Redesigning an antibody Fv against a bacterial ABM domain-containing protein

The starting design was a 226-residue antibody Fv, modelled against a mostly helical patch of a bacterial ABM domain-containing protein.

Target: MQHVLIIHEVEDYQIWKKVFDRATDIRKKAGEISYQVLKYENEPNKIVHFSVWTSITDAKAFFESPELVKIRKEAGVKAPEFIYLEELESGVL

Starting design: VH: QVQLVQSGAEVKKPGASVKVSCKAFGYNFTNYDMHWVRQAPGQGLEWVGWIFIRNGVTNYAQKFQGRVTMTRDTSISTAYMELSRLRSDDTAVYYCARADFLTSVMDIWGQGTMVTVSS VL: DIQMTQSPSSVSASVGDRVTIACRASESTLGFLNWYQQRPGKAPQLLIYADTTLQSGVPSRFSGSGSGTDFTLTINSLQPEDFATYYCQQSFTTPTTFGGGTKLEIK

In silico complex, binder last:
Amino acid sequence: MQHVLIIHEVEDYQIWKKVFDRATDIRKKAGEISYQVLKYENEPNKIVHFSVWTSITDAKAFFESPELVKIRKEAGVKAPEFIYLEELESGVL
Amino acid sequence: QVQLVQSGAEVKKPGASVKVSCKAFGYNFTNYDMHWVRQAPGQGLEWVGWIFIRNGVTNYAQKFQGRVTMTRDTSISTAYMELSRLRSDDTAVYYCARADFLTSVMDIWGQGTMVTVSS
Amino acid sequence: DIQMTQSPSSVSASVGDRVTIACRASESTLGFLNWYQQRPGKAPQLLIYADTTLQSGVPSRFSGSGSGTDFTLTINSLQPEDFATYYCQQSFTTPTTFGGGTKLEIK
Repeated sequence: MQHVLIIHEVEDYQIWKKVFDRATDIRKKAGEISYQVLKYENEPNKIVHFSVWTSITDAKAFFESPELVKIRKEAGVKAPEFIYLEELESGVL
Repeated sequence: QVQLVQSGAEVKKPGASVKVSCKAFGYNFTNYDMHWVRQAPGQGLEWVGWIFIRNGVTNYAQKFQGRVTMTRDTSISTAYMELSRLRSDDTAVYYCARADFLTSVMDIWGQGTMVTVSS
Repeated sequence: DIQMTQSPSSVSASVGDRVTIACRASESTLGFLNWYQQRPGKAPQLLIYADTTLQSGVPSRFSGSGSGTDFTLTINSLQPEDFATYYCQQSFTTPTTFGGGTKLEIK
């Protein structure tokens, strides 16, 4: 399973979340299987999008596309960091 | 030259199904969405749904959920829309349209397929 | 769903006139407002995408303006081939939705 970790600060969580939710179908189309939206415990606008994808290549093409750069700016995203990961193990304790 | 060629007109009775084909020419079929848009006589455009050709992921307008199936056969560059349990208000011209997978801008349209549903 | 409202529903004009067509979205289209032309008996054709960008091959007498929720298609110096029905479409949010159309008729 291939994962994408995105760490970014957003100007306003509610504005960002509306855009994020409106993009659900295009993320699914591009290969996103599942996701978590997380925040830093003490930084309410530092938001983490951790997701499972069918392919790292497809995820990279999606998130780094010019259209997504424009969408992130309109959503108020600051200094996004994209970390592309391959799962070594998962489990339930 | 980029074009979409659709199957011919269909006449159906209520309760039947119809399957419209849309064959793509002159571009990389797997890089785009295919949208289906219908137009009842004298009426505006109504979105039915899309299929992303590369992976077969679909999204249907809620009005058609449970009655429409969109598929593709990449070996012959052809997309399909099947609409079941037809009723008279399904009478329309059905268009396929190629669209950018991210923006859903529909830049190439098929010629349309008239589907008439009458008793 | 995002509702798209066009006005007027029809307009009569003469060759050489300037015509404007309005489109309003119930929510921001986030830069994904498109315009299509449909001539009688023909499939729609893309005119403008991304709010204001003219599709390749479309004459410069067509222009799009506006942002967010309020948009205008302008045709400067109307030509005989411009008599058609025009549709706006928002294409970011599924379901993608069209305006009701504006029929442009020759006076």

Binder residues carry a VH or VL label, and numbering runs sequentially along each chain rather than by an antibody scheme. At the start, VH D33, W50, F52 and F101 surrounded target K29, with the aspartate forming a salt bridge. VH V57 lay against target K28, VH N59 hydrogen-bonded to target D25, and VH L102 reached target F62, E67 and L68. The VL loops gathered mainly around target R22. All structures and outcomes here are model predictions, untested by experiment.

1. The first variant carried L to G at VH position 102, S to E at VL position 28 and G to Q at VL position 31, and was predicted to bind far worse than its parent, the starting design. No reliable pose emerged. Glycine removed the CDR-H3 side chain that had rested on target F62, E67 and L68, a plausible cause, though the two CDR-L1 changes may have contributed. None was kept.

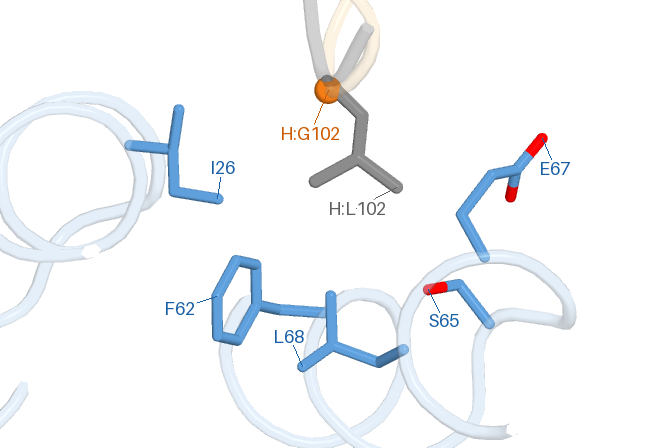
L to G at VH 102, laid onto the parent's pose, with the old residue in gray, the new one in orange and target I26, F62, S65, E67 and L68 in blue. These views use one predicted model apiece and draw its polar contacts as dashes; only those that persist from model to model count as bonds in the text.

2. This step tried N to L at VH position 55, E to S at VL position 27 and L to R at VL position 30; modelled binding dropped sharply. VL L30 had leaned on target V19 and R22, while the other two only grazed the target. An arginine beside target R22 may have been repelled, but the variant had no dependable pose to inspect. The parent stayed.

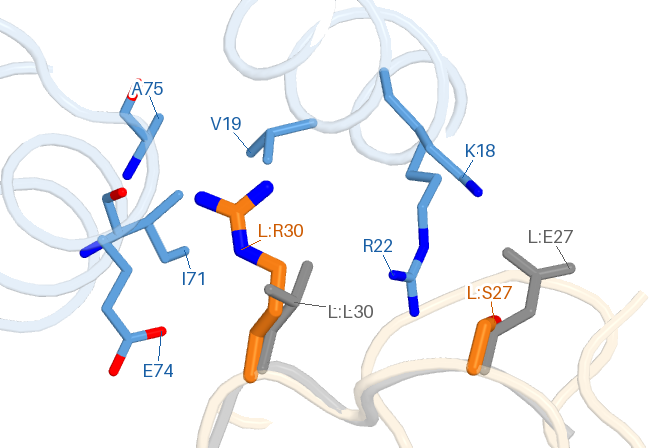
L to R at VL 30 and E to S at VL 27, laid onto the parent's pose near target K18, V19 and R22.

3. Against the parent, L to W at VH position 102 came out far stronger in predicted binding. The tryptophan kept target F62 and E67, gave up L68 and added I26 and S65, suggesting that its broad ring filled this partly hydrophobic patch better. VH W50 gained packing and a hydrogen bond with target D25, and VH T58 a backbone hydrogen bond with target K28. VL lost its packing on target I71 and a hydrogen bond to target R22. This became the parent.

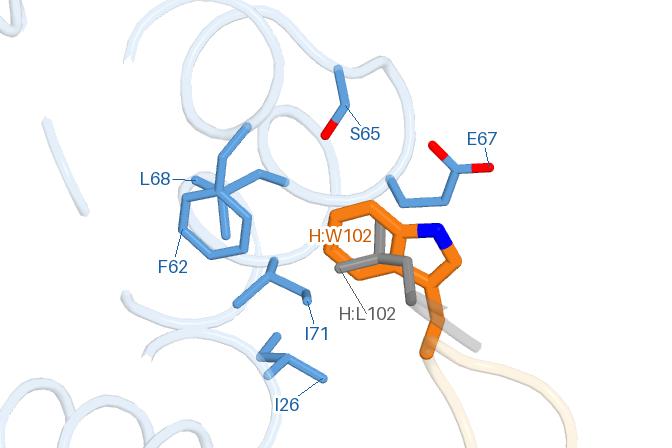
L to W at VH 102, among target I26, F62, S65, E67, L68 and I71.

4. With L to G at VL position 30, predicted affinity was maintained. In this parent the leucine only brushed target V19 and R22, and glycine made no lasting contact, so there was apparently little to lose. The change was not carried forward.

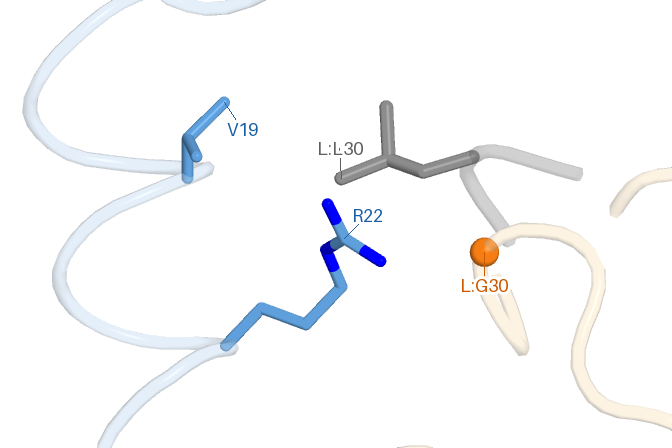
L to G at VL 30, beside target V19 and R22.

5. Relative to the parent, S to Y at VL position 28 made a roughly equivalent binder in the model. The serine no longer held the target, and the larger tyrosine found no stable contact either. Serine stayed.

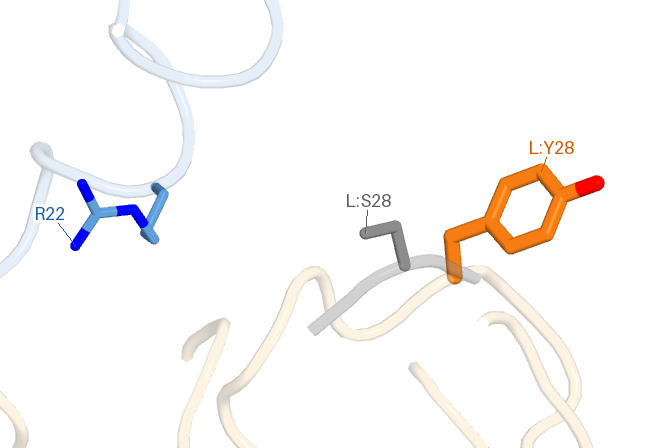
S to Y at VL 28, with target R22.

6. The binder carrying F to Y at VH position 52 about matched the parent in predicted binding. Both rings lay against target K29, so the added hydroxyl seemed to offer little. VH F101 lost its contact with target A30 at no evident net cost. The parent was retained.

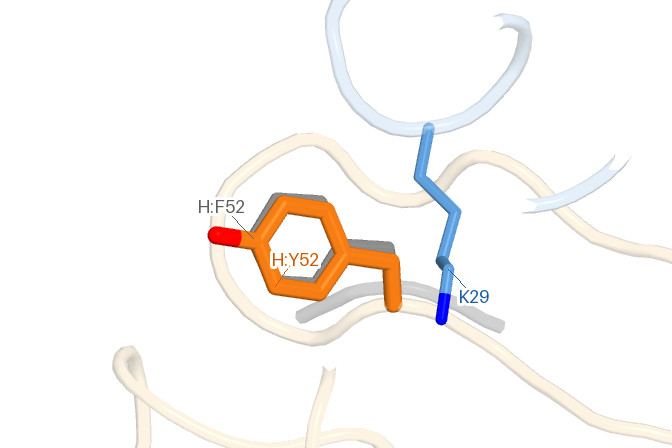
F to Y at VH 52, next to target K29.

7. Next came S to T at VL position 91; binding rose, according to the model. The serine had made no consistent contact, whereas the threonine formed a backbone hydrogen bond with target R22, and VH W102 gained one too. Because these bonds involved backbone, the branched side chain may have helped by settling CDR-L3 into a suitable shape. The change was kept.

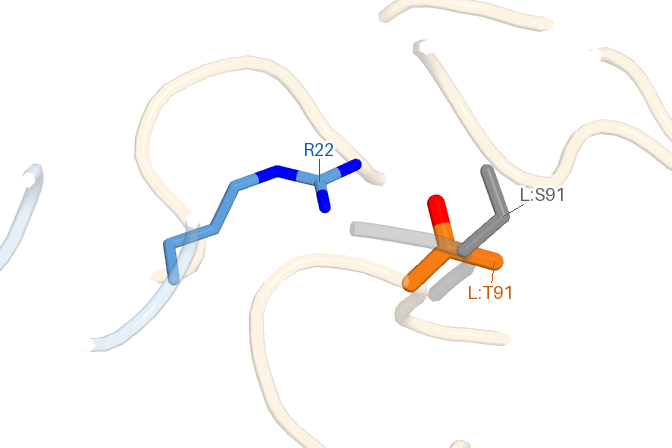
S to T at VL 91, with target R22.

8. Compared with the parent, F to R at VL position 92 was predicted to be weaker. Phenylalanine had covered target K18 and R22, whose long side chains offer a ring both hydrocarbon surface and a favorable cation. Arginine only skimmed target R22, perhaps because like charges repel. VH F101 picked up target F62, but VH W50 and T58 lost their holds on target D25 and K28. The change was dropped.

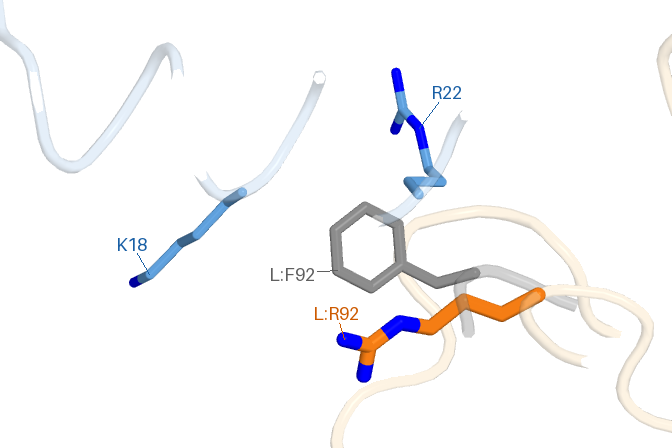
F to R at VL 92, beside target K18 and R22.

9. With D to Y at VH position 33, S to H at VH position 104 and F to W at VL position 92, predicted affinity worsened greatly. The model could not place the variant with confidence. Removing the salt bridge between VH D33 and target K29 was a likely cost, but all three side chains grew, so crowding was also possible. The parent stood.

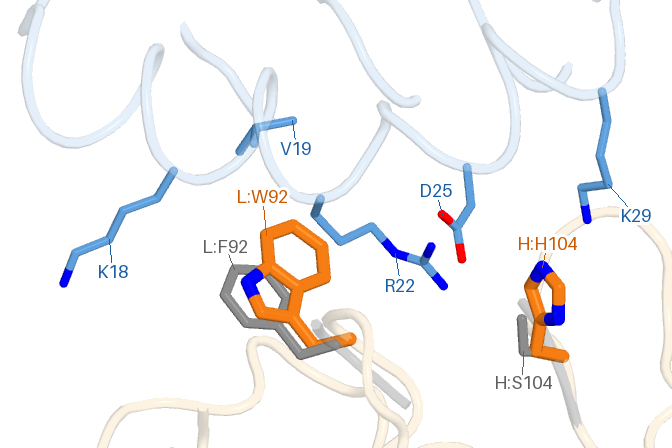
F to W at VL 92 and S to H at VH 104, laid onto the parent's pose near target K18, R22, D25 and K29.

10. Relative to the parent, S to L at VH position 104, T to I at VL position 93 and T to Y at VL position 96 made a better predicted binder. None of the old residues had been in steady contact. Now VL I93 rested on target D21, VH L104 lightly touched target R22 and K29, and VL Y96 hydrogen-bonded to target D25 as VL T94 lost its bond there. Longer side chains seemed to close gaps, though their shares could not be separated. All three were carried forward.

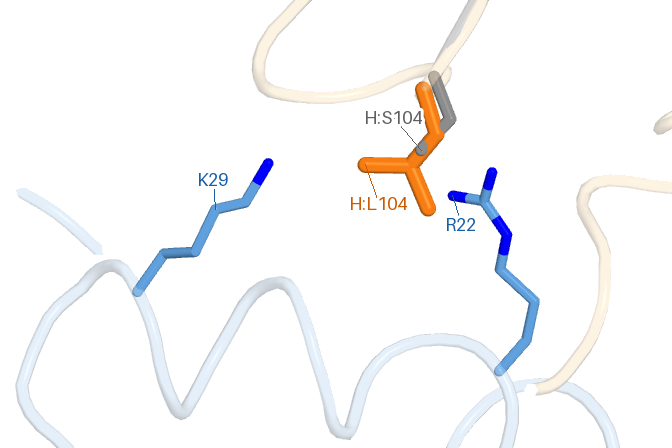
S to L at VH 104, with target R22 and K29.

11. A variant carrying T to N at VL position 53 roughly matched the parent in computed binding. Neither residue at this CDR-L2 position engaged the target, which fit the neutral result. Threonine remained.

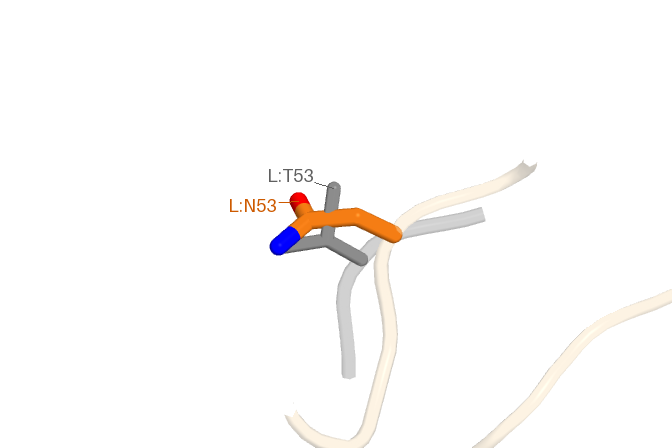
T to N at VL 53, with no target residue close enough to draw.

12. This step tried W to L at VH position 102; modelled binding fell steeply. By now the tryptophan touched target I26, F62, S65, E67, L68 and I71, and the return to leucine left no trustworthy pose. Leucine had supported a pose in the starting design, so the interface may have come to depend on a larger ring here. Tryptophan stayed.

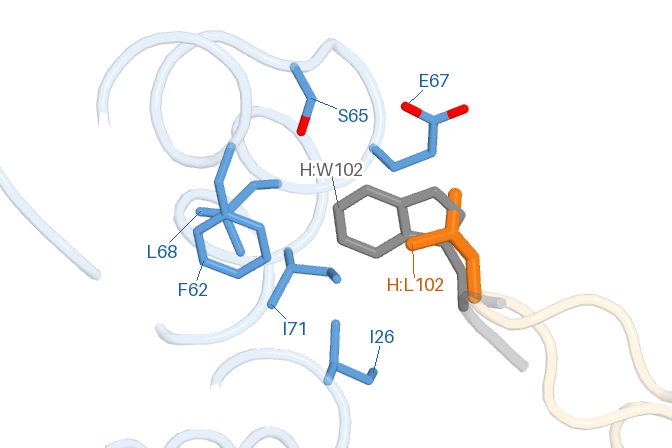
W to L at VH 102, laid onto the parent's pose among target I26, F62, S65, E67, L68 and I71.

13. Against the parent, F to L at VH position 101 was far weaker in the prediction. Phenylalanine had spanned target I26, K29 and A30 and made a backbone hydrogen bond with K29. Leucine kept only the packing against that lysine. VH W102 also lost target L68, and VH T103 its backbone bond with target R22, suggesting that the ring had braced CDR-H3. The change was discarded.

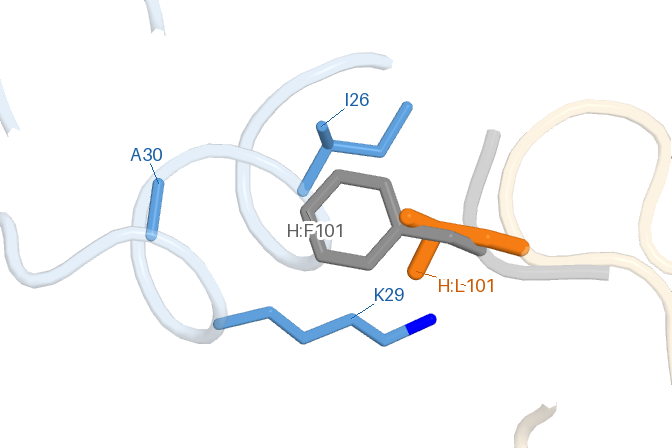
F to L at VH 101, beside target I26, K29 and A30.

14. With F to L at VH position 52, N to Y at VH position 59 and T to Q at VL position 91, computed affinity worsened sharply. The old residues had contacted target K29, D25 and R22, respectively, so the changes reached across the site. No credible pose remained to show which mattered most, and none was kept.

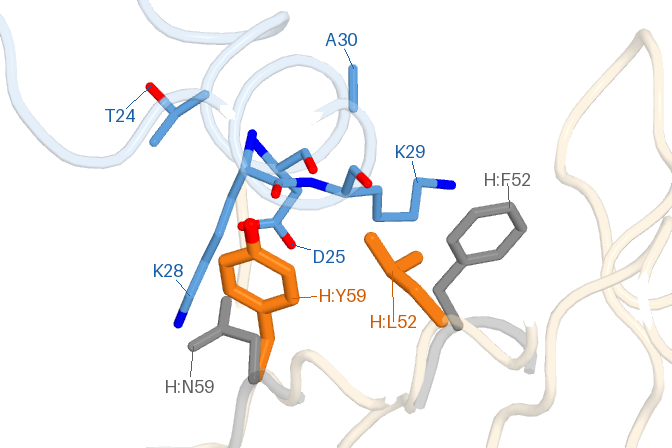
N to Y at VH 59 and F to L at VH 52, laid onto the parent's pose near target D25, K28 and K29.

15. Relative to the parent, V to D at VH position 57 made a far poorer binder in the model, with no settled pose. Valine had sat against target K28. An acid might seem a natural partner for lysine, but the valine probably met its hydrocarbon stem, where burying a charge would be costly. Valine stayed.

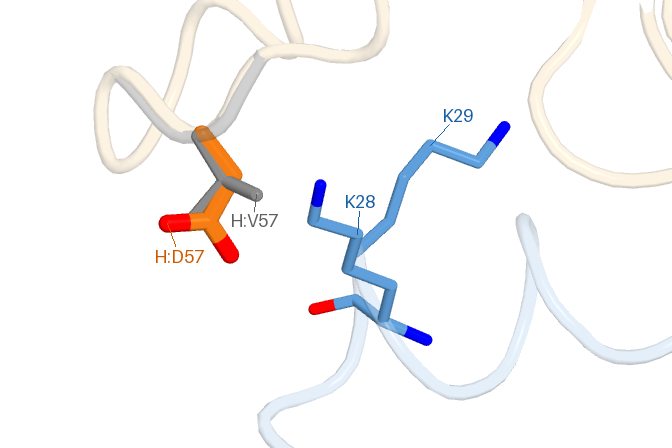
V to D at VH 57, laid onto the parent's pose beside target K28 and K29.

16. Next came F to Y at VH position 52, N to R at VH position 59 and T to S at VL position 94; predicted binding rose. VH R59 replaced a hydrogen bond to target D25 with a salt bridge and lay along target D25 and K28, despite the lysine's like charge. VH W50 gained packing on target K28 and VL F92 a backbone bond with target R22, while VH T58 lost its bond with target K28. The other two changed positions kept their contacts, and the tyrosine alone had been neutral in step 6. That pointed toward the arginine, although it was never tried alone. All three were kept.

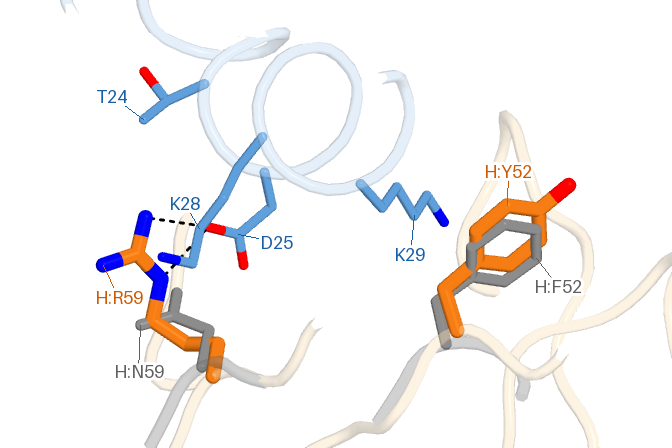
N to R at VH 59 and F to Y at VH 52, with target T24, D25, K28 and K29.

17. The binder carrying W to F at VH position 102, F to K at VL position 32 and T to S at VL position 91 about matched the parent in predicted binding. VH F102 held target I26, E67 and L68 but not F62, S65 or I71. VL K32 still lay against target R22, while VL 91, VH 102 and VH 103 lost their backbone bonds to it. VH R59 and F101 also lost some packing. New contacts from VL L30 to target V19 and R22 may have compensated. The parent was retained.

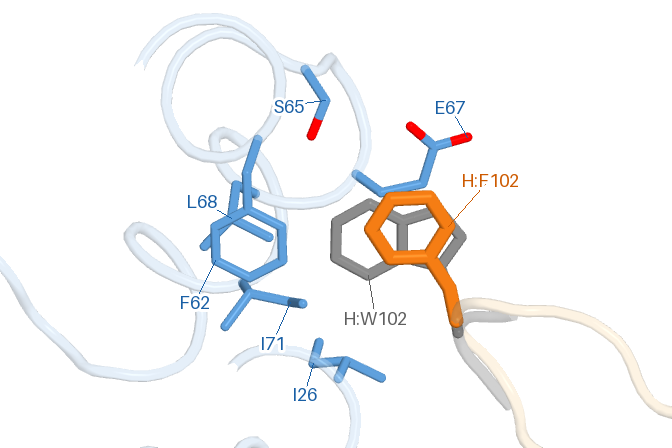
W to F at VH 102, among target I26, F62, S65, E67, L68 and I71.

The best design was the one from step 16, with a confidently modelled interface and far better predicted binding than the start. It carried VH Y52, R59, W102 and L104, plus VL T91, I93, S94 and Y96.

Final design: VH: QVQLVQSGAEVKKPGASVKVSCKAFGYNFTNYDMHWVRQAPGQGLEWVGWIYIRNGVTRYAQKFQGRVTMTRDTSISTAYMELSRLRSDDTAVYYCARADFWTLVMDIWGQGTMVTVSS VL: DIQMTQSPSSVSASVGDRVTIACRASESTLGFLNWYQQRPGKAPQLLIYADTTLQSGVPSRFSGSGSGTDFTLTINSLQPEDFATYYCQQTFISPYTFGGGTKLEIK

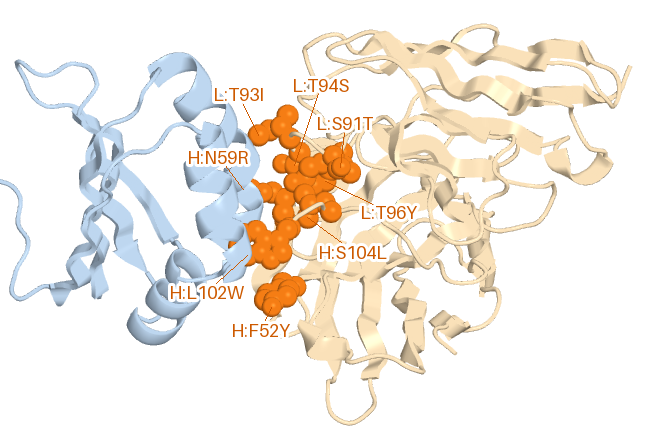
The final complex, with the target in pale blue, the binder in pale orange and side chains that differ from the start as orange spheres.

Against this target, the predictions favored two aromatic residues in CDR-H3: phenylalanine at VH 101 across target I26, K29 and A30, and tryptophan at VH 102 against target I26, F62, L68 and I71. Leucine was much poorer at either position, while phenylalanine at VH 102 held level alongside other changes. Around target K28 and K29, the favored design had a nonpolar valine at VH 57, rings at VH 50 and 52, and an aspartate at VH 33.

The predictions also favored threonine at VL 91 and phenylalanine at VL 92 beside target R22. The combinations that improved modelled binding gave target D25 long polar partners, VH R59 and VL Y96, and set VL I93 against target D21. Single changes at VL 28, 30 and 53 made little difference. The things to avoid were stripping either CDR-H3 ring, putting an acid at VH 57, and placing a positive charge at VL 92, next to target K18 and R22.